Mutating a nanobody against a TetR-type protein

The target, a bacterial HTH tetR-type domain-containing protein or one domain of it: MTEPTDQNLTKGARTAARIMDVAESLFAEQGYEGTSLRQIAAGAGIQEPGLYNHFGSKQGLYEAVLFRGLNPMAEAMTERLGAAVGLRDYTDLPAKMTDLLLEHPQMAALFHQALQGNADSVGNQLVQGWLDNLFIQGMASIEHMGGAESDKETLALNVIAMFNLVTGYFLSTRIFESLVDGDITSSDNVRRQKILLRKVIRAMLIN

The starting nanobody: EVQLVESGGGVVQPGGSLRLSCVASRITDDDYIMAWYRQTPGNQRDWLATIFPGGAKMYADSVKGRFTVSRDNAKNTVYLQMNSLRPEDTALYYCRDFITGYWGQGTLVTVSS

Predicted complex (target, then binder):
Amino acid sequence: MTEPTDQNLTKGARTAARIMDVAESLFAEQGYEGTSLRQIAAGAGIQEPGLYNHFGSKQGLYEAVLFRGLNPMAEAMTERLGAAVGLRDYTDLPAKMTDLLLEHPQMAALFHQALQGNADSVGNQLVQGWLDNLFIQGMASIEHMGGAESDKETLALNVIAMFNLVTGYFLSTRIFESLVDGDITSSDNVRRQKILLRKVIRAMLIN
Amino acid sequence: EVQLVESGGGVVQPGGSLRLSCVASRITDDDYIMAWYRQTPGNQRDWLATIFPGGAKMYADSVKGRFTVSRDNAKNTVYLQMNSLRPEDTALYYCRDFITGYWGQGTLVTVSS
């Protein structure tokens, strides 16, 4: 299936995408509470009422931005965990998540901000719900592969650790540059990260 | 446990319309995020549309302008209105509660001349 080009998109679709891009950057830099619809509208080159026509509210826009980042990851998780037939399907999942986040690297900051917000916030519920699904599917996968008797606390810590390794990579640009004067997201470093992720998840699954 | 039941699928000619329904049981508030997907044989499920508690709606580029998602909170029901249907829209259509990750069983849509 071919993605439409910019020339094939309607004016409304291009405007919605631009609003979400601006919102993603501002939410990542300033947080949800520190970002106003006026700032987003100005950054997108539109008036504030135009924003309401597309998303209904600041919360609606925030939910849409989070969903845009989470949905491809949720789809990849369902494909690899729901119908998994071998160990490689499980050990390649974090590498796939890394590739998806490379398309929207600021989403890592948004995910962590959402988790640190109020427990009742929609952002917290979205990200935490996604992690809960990974936990449930991870437990089912362990049982399928021979029924390791890991307690649920250990599985939860493993899921949280993998989430932090995948997302924390994208939060570490300044530290990496300081340590080795390099770009953490270069193709060579992405390959190094994926090798590390495969080692860690294999150790969690096999012992 | 959330149960999702899709309905409204059927056979329709190209250019026709269908409205799919997804009834969500055991959801006790209006803060769910409901998404529609479709799947053809041998392929991954493709995301189509999502409706959020805050009123936002999102659509995949392949269906923008033809499909509309809507919600009736009193009935715990989400709808997918599909217009200007094409043969390539033939698929098994699913709804999903994105927060819990539960899927419905699917409803088949066939678009054929």
């Amino acid at each position: 299936m071919t993605e439409p080009t910019d020339q094939n998109l309607t004016k409304g679709a291009r405007t919605a995408a631009r609003i979400m891009d601006v919102a993603e950057s501002l939410f990542a830099e300033q947080g949800y509470e520190g970002t106003s619809l006026r700032q987003i509208a100005a950054g997108a080159g539109i008036q504030e009422p135009g924003l309401y026509n597309h998303f209904g509210s600041k919360q609606g826009l925030y939910e849409a931005v989070l969903f845009r980042g989470l949905n491809p990851m949720a789809e990849a998780m369902t494909e690899r965990l729901g119908a998994a037939v071998g160990l490689r399907d499980y050990t390649d999942l974090p590498a796939k998540m890394t590739d998806l986040l490379l398309e929207h690297p600021q989403m890592a900051a948004l995910f962590h901000q959402a988790l640190q917000g109020n427990a009742d916030s929609v952002g917290n519920q979205l990200v935490q719900g996604w992690l809960d699904n990974l936990f449930i599917q991870g437990m089912a996968s362990i049982e399928h592969m021979g029924g390791a008797e890991s307690d649920k606390e250990t599985l939860a810590l493993n899921v949280i650790a993998m989430f932090n390794l995948v997302t924390g990579y994208f939060l570490s640009t300044r530290i990496f540059e300081s340590l080795v004067d390099g770009d953490i997201t270069s193709s060579d470093n992405v390959r190094r990260q994926k090798i590390l992720l495969r080692k860690v998840i294999r150790a969690m699954l096999i012992n | 446990e959330v149960q999702l039941v899709e309905s409204g699928g059927g056979v329709v000619q190209p250019g026709g319309s269908l409205r799919l329904s997804c009834v969500a049981s055991r959801i006790t508030d209006d803060d769910y995020i409901m998404a529609w997907y479709r799947q053809t044989p041998g392929n991954q499920r493709d995301w189509l549309a999502t409706i959020f508690p805050g009123g936002a709606k999102m659509y995949a580029d392949s269906v923008k302008g033809r499909f509309t998602v809507s919600r009736d909170n009193a009935k715990n029901t989400v709808y997918l209105q599909m217009n200007s249907l094409r043969p390539e829209d033939t698929a098994l259509y699913y709804c999903r509660d994105f927060i819990t990750g539960y899927w419905g069983q699917g409803t088949l849509v066939t678009v054929s001349s």

The site is almost entirely helical. It takes in the target's stretch from F55 to A83, a second stretch from V122 to N133, and L9, A13 and M20 near the N terminus. All structures and binding outcomes here come from computation, and none has been measured in an experiment.

Mutations are always in the nanobody, which is numbered sequentially rather than by an antibody scheme. Each mutant is made from, and compared with, the baseline, meaning the best design so far. The first baseline is the starting nanobody, which the model cannot place on the target with confidence.

1. F98Y adds a hydroxyl to an aromatic ring in CDR3, and G101R puts a long, positive side chain in the same loop. Neither old residue has dependable contacts. Is the pair predicted to tighten or loosen the grip on the target? Result: Loosen it. The mutant's placement is also uncertain, so contacts cannot explain the decline or assign it to either mutation. The baseline stays.

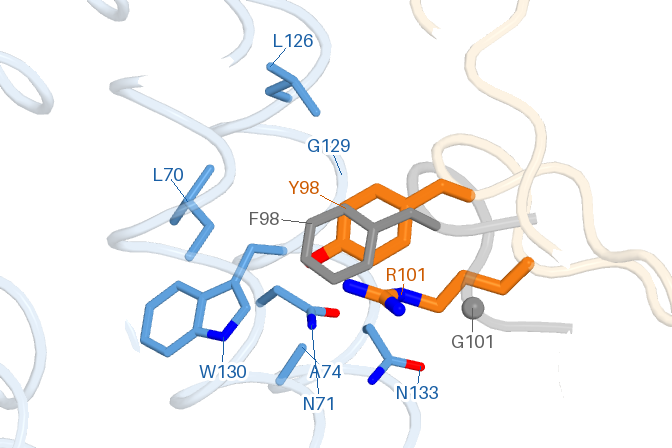
F98Y and G101R near target L70, N71, A74, L126, W130 and N133, with old side chains in gray, new ones in orange and target residues in blue. The close-ups each come from a single predicted structure, whose polar contacts are dashed; the text goes by what most predictions agree on, which may be fewer bonds.

2. A56K adds a positive charge to CDR2, while F98I trades the CDR3 ring for a branched aliphatic group. Neither A56 nor F98 has known partners. Does predicted binding go up, go down or stay flat? Result: Down. There is still no trustworthy interface from which to read a cause, and both mutations are dropped.

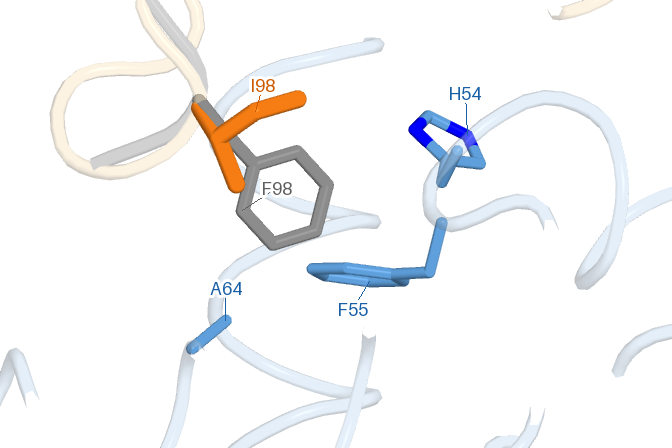
F98I near target H54, F55 and A64, with the old binder overlaid on the new pose.

3. F52K replaces an aromatic residue with a charged one, and A56S adds a hydroxyl. Both lie in CDR2, whose contacts are unresolved. Should this be considered a predicted gain-of-binding mutant? Result: No, it is expected to lose binding. Its position on the target remains in doubt, leaving the loss unexplained. Neither mutation is kept.

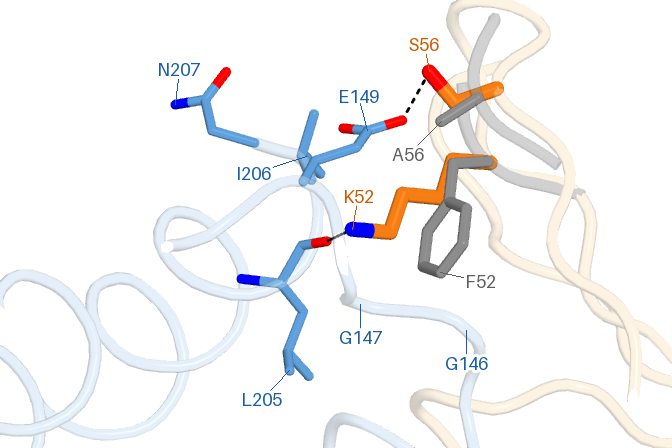
F52K and A56S near target G146, G147, E149, L205, I206 and N207, with the old binder overlaid on the new pose.

4. I99N turns a hydrophobic CDR3 residue, with no established contacts, into a polar one of similar size. Is the mutant predicted to bind the target worse? Result: Yes, worse. Losing nonpolar surface may matter, but without a credible pose that is only a guess. I99 stays.

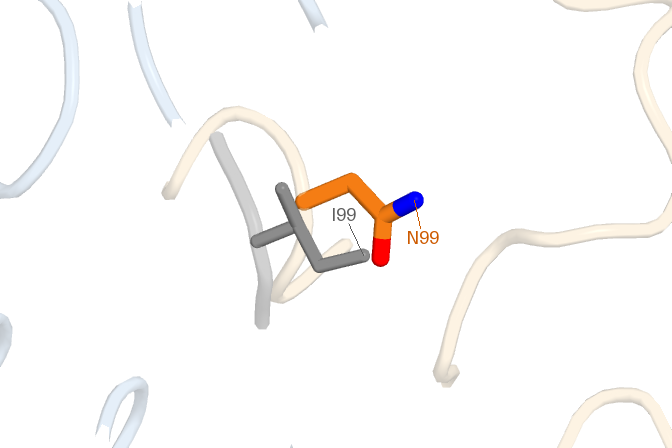
I99N with the old binder overlaid on the new pose and no target residue close enough to draw.

5. I33L, in CDR1, keeps the side chain's size and hydrophobicity but moves its branch one carbon outward. What I33 touches is unknown. Would the modelled grip tighten or loosen? Result: Loosen. This mutant does not settle on the target either, so no contact accounts for the difference. The starting nanobody remains the baseline.

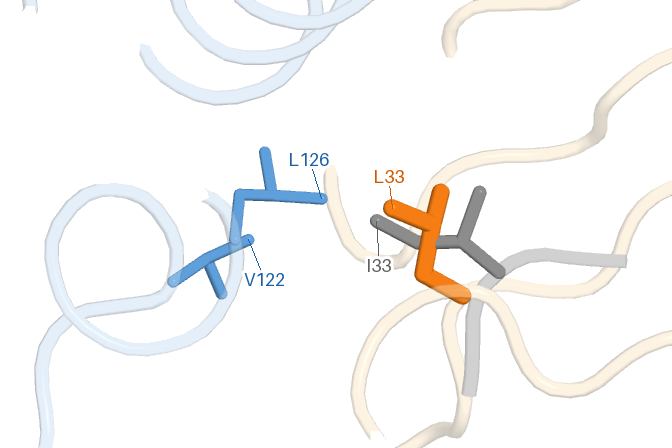
I33L beside target V122 and L126.

6. F52L puts a smaller hydrophobic residue in CDR2, and G101N gives a CDR3 glycine an amide side chain. Neither old residue has reliable contacts. Up, down or flat: what happens to predicted binding? Result: Up, by a large margin. A confident interface appears, in which L52 rests against the target's E63, A64 and F67, and N101 meets the target's N133. Leucine plausibly fits that helix face better than a rigid ring, while asparagine offers a polar partner to a polar neighbour. The mutations arrive together, so neither can take the credit alone. This double mutant becomes the baseline.

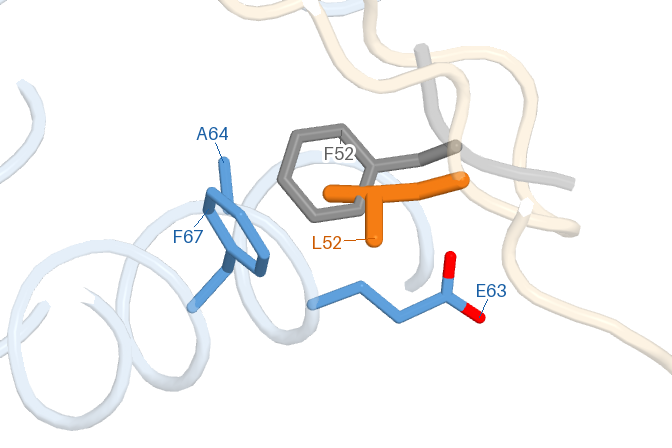
F52L beside target E63, A64 and F67.

7. I33 in CDR1 now lies against the target's V122 and L126. I33T keeps the branch near the backbone but shortens the side chain and adds a hydroxyl. Does the model make this a gain-of-binding mutant? Result: No, it predicts a heavy loss. The pose becomes unreliable, perhaps because a hydroxyl facing valine and leucine gives up water without finding a hydrogen-bond partner. The mutation is discarded.

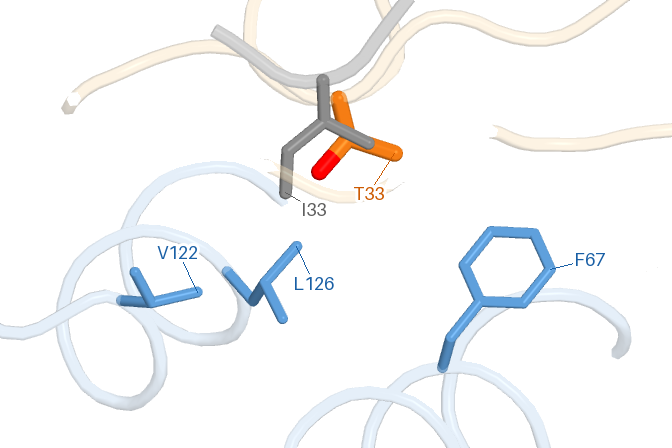
I33T with target F67, V122 and L126.

8. L52V and P53V put adjacent valines in CDR2. L52 contacts the target's E63, A64 and F67, and P53 contacts its V122. Is this mutant expected to bind worse? Result: Yes, far worse. It can no longer be placed with confidence. Valine has less reach than leucine and lacks the ring with which proline restrains a loop, so either change could be responsible. The baseline stands.

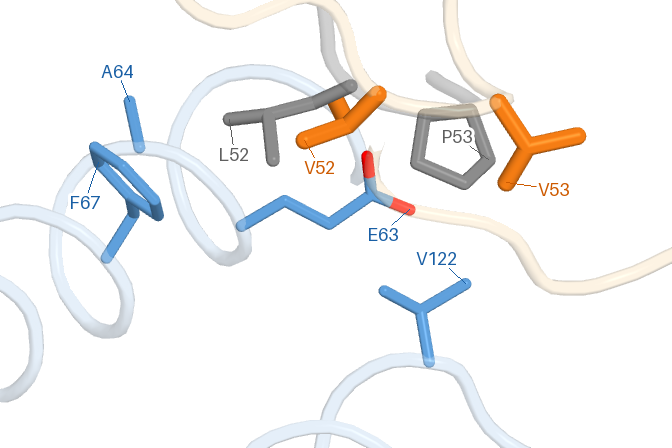
L52V and P53V near target E63, A64, F67 and V122, with the mutant overlaid on the earlier design's pose.

9. N101L swaps the CDR3 amide that touches the target's N133 for a hydrocarbon of similar shape. Should we expect a tighter or a looser grip? Result: Much looser, in the prediction. L101 still touches N133, and the nanobody's K64 gains a contact with the target's L9, so lost contacts do not explain it. The likely lesson is that this spot prefers a small polar group to a greasy one. N101 is retained.

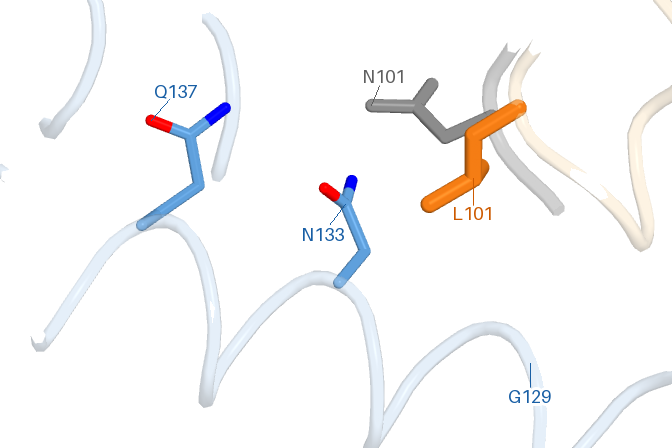
N101L with target G129, N133 and Q137.

10. I33V removes one carbon from the CDR1 residue that sits against the target's V122 and L126. Does computed binding move up, move down or stay flat? Result: Sharply up. V33 still contacts L126 but no longer packs against V122, so added contact is not the reason. A smaller side chain may let the surrounding loops seat more comfortably. Valine is close to threonine in shape, and their opposite outcomes suggest that the position must be nonpolar as well as compact. This mutant is the new baseline.

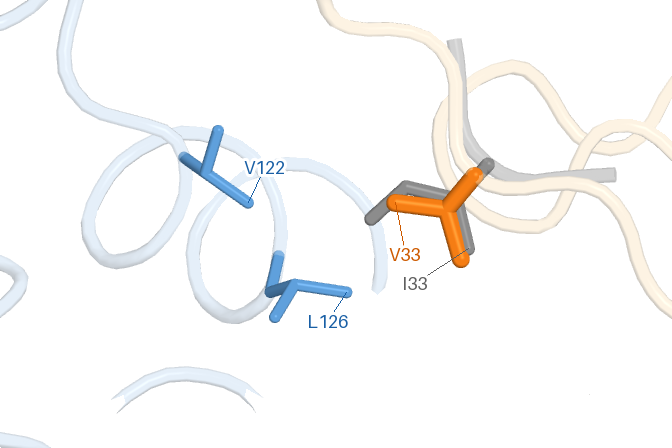
I33V beside target V122 and L126.

11. P53 in CDR2 leans on the target's V122. P53K replaces its compact ring with a flexible, positively charged chain. Should this count as a predicted gain of binding? Result: No, it is a large predicted loss. K53 still reaches V122, so the contacts alone reveal little. Proline may hold the loop in a useful shape, which would also fit the result for the mutant carrying P53V. The proline stays.

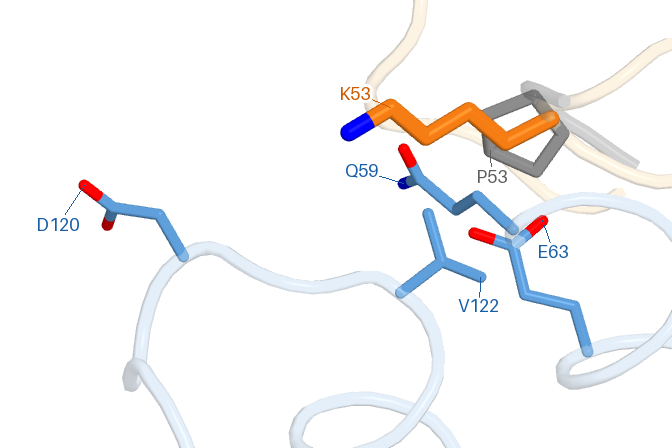
P53K with target Q59, E63, D120 and V122.

12. F98 in CDR3 touches the target's F67, A74 and L126. F98W enlarges the ring system and adds an NH group. Is the mutant predicted to bind worse? Result: No, better. W98 keeps those partners, extends to the target's L70 and W130, and forms a hydrogen bond with its N71. The indole probably fills the hydrophobic space between the helices more fully while also satisfying a polar neighbour. The earlier F98Y and F98I are poor comparisons, since each came with another mutation in a nanobody lacking a settled pose. F98W joins the baseline.

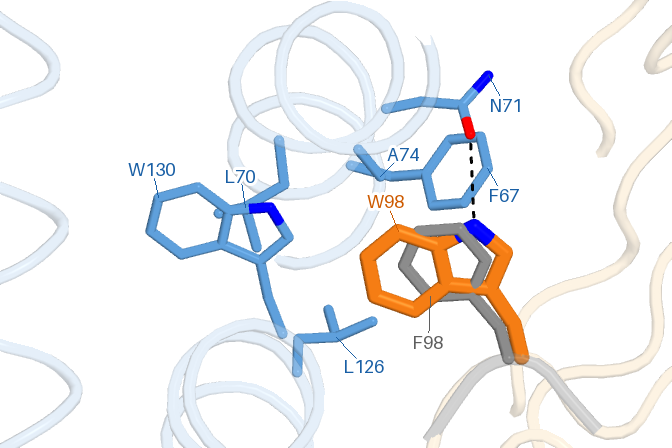
F98W among target F67, L70, N71, A74, L126 and W130.

13. P53N puts an amide where the CDR2 proline meets the target's V122. I99F puts an aromatic ring where the CDR3 isoleucine meets the target's Q125 and L126. Would the pair tighten or loosen the predicted grip? Result: Loosen it greatly. N53 leaves V122 and only grazes the target's E63. F99 keeps the old partners and adds the target's G129, but the nanobody's N101 loses touch with N133. Removing the proline may unsettle CDR2, and the larger ring may displace CDR3, though these effects cannot be separated. Both mutations are dropped.

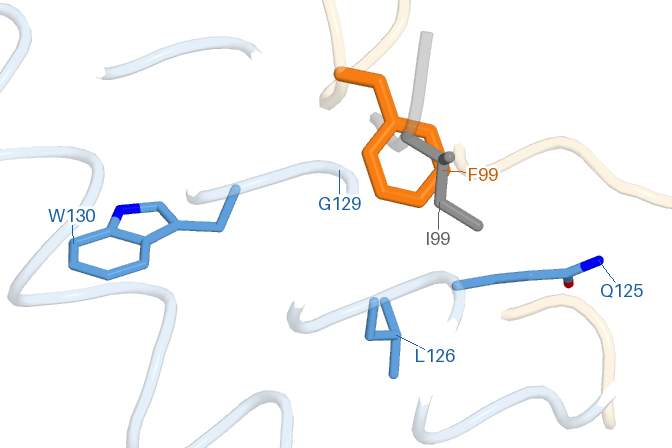
I99F with target Q125, L126, G129 and W130.

14. G54N adds a side chain to the CDR2 glycine whose backbone hydrogen-bonds to the target's E63. I99S shrinks the CDR3 residue lying against the target's Q125 and L126 and makes it polar. Is predicted binding up, down or flat? Result: Far down. The model loses confidence in the pose. Asparagine might crowd the close approach to E63, and serine would cover little of L126, but neither is tested alone here. The baseline is unchanged.

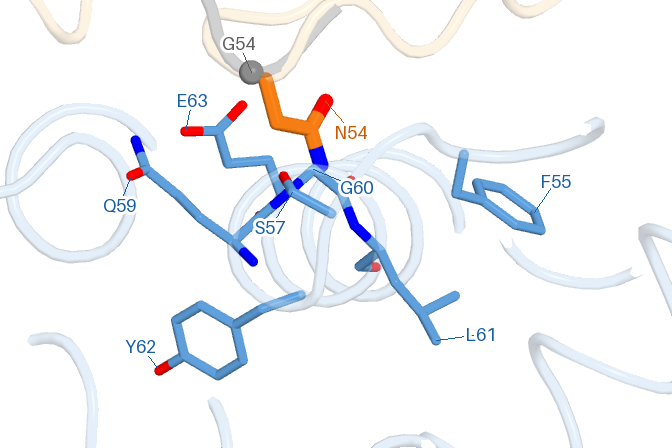
G54N near target F55, S57, Q59, G60 and E63, with the mutant overlaid on the earlier design's pose.

15. In the current baseline, V33 in CDR1 only brushes the target's V122 and L126. V33I restores the original isoleucine, now alongside W98. Is this a gain-of-binding mutant in the model? Result: No, it is predicted to lose binding. I33 packs against L126, but the nanobody's M58 parts from the target's A64, and W98 parts from its A74. The extra carbon seems to buy local contact at the cost of fit elsewhere, in keeping with the earlier gain from I33V. Valine is kept.

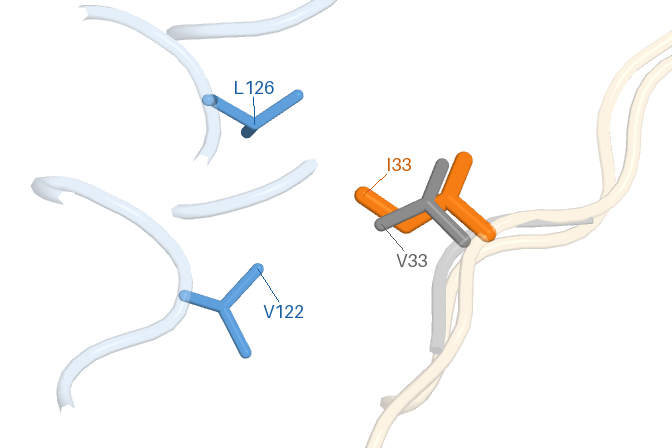
V33I beside target V122 and L126.

The best design overall is mutant 12, which carries I33V, F52L, F98W and G101N. It has a confident modelled interface and is predicted to bind far better than the starting nanobody.

Its sequence: EVQLVESGGGVVQPGGSLRLSCVASRITDDDYVMAWYRQTPGNQRDWLATILPGGAKMYADSVKGRFTVSRDNAKNTVYLQMNSLRPEDTALYYCRDWITNYWGQGTLVTVSS

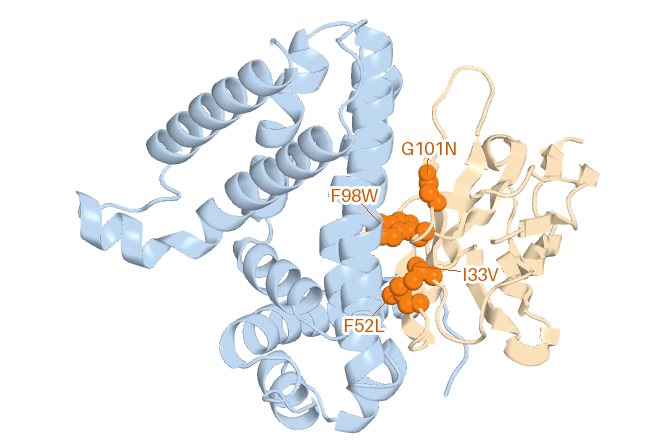
The whole final complex, with the target in pale blue, the nanobody in pale orange and the side chains that differ from the start as orange spheres.

What does this target want from a binder? The predictions favor nonpolar cover for its F67 and L126, with polar contacts alongside. The nanobody's W47, T50, L52, M58 and W98 all gather on F67. M58 also reaches the target's M20, A64 and R68, and the framework residue Q44 meets its E79, although Q44, W47, T50 and M58 are never varied.

In CDR3, the predictions favor tryptophan at 98, which bridges F67 and L126 and hydrogen-bonds to the target's N71, and a small amide at 101, facing the target's N133. In CDR1 they favor a compact hydrophobic residue at 33, with valine ahead of isoleucine. In CDR2 they favor proline at 53, against the target's V122. Leucine at 52, glycine at 54 with its backbone bond to the target's E63, and isoleucine at 99 against L126 are also worth keeping, though their support in this pose comes from paired mutations.

The changes to avoid, by the same predictions, are a hydroxyl or extra bulk at 33, replacing the proline at 53, and a greasy side chain such as leucine at 101. A new contact is not enough to justify a mutation, since several mutants gain one and are still predicted to bind worse.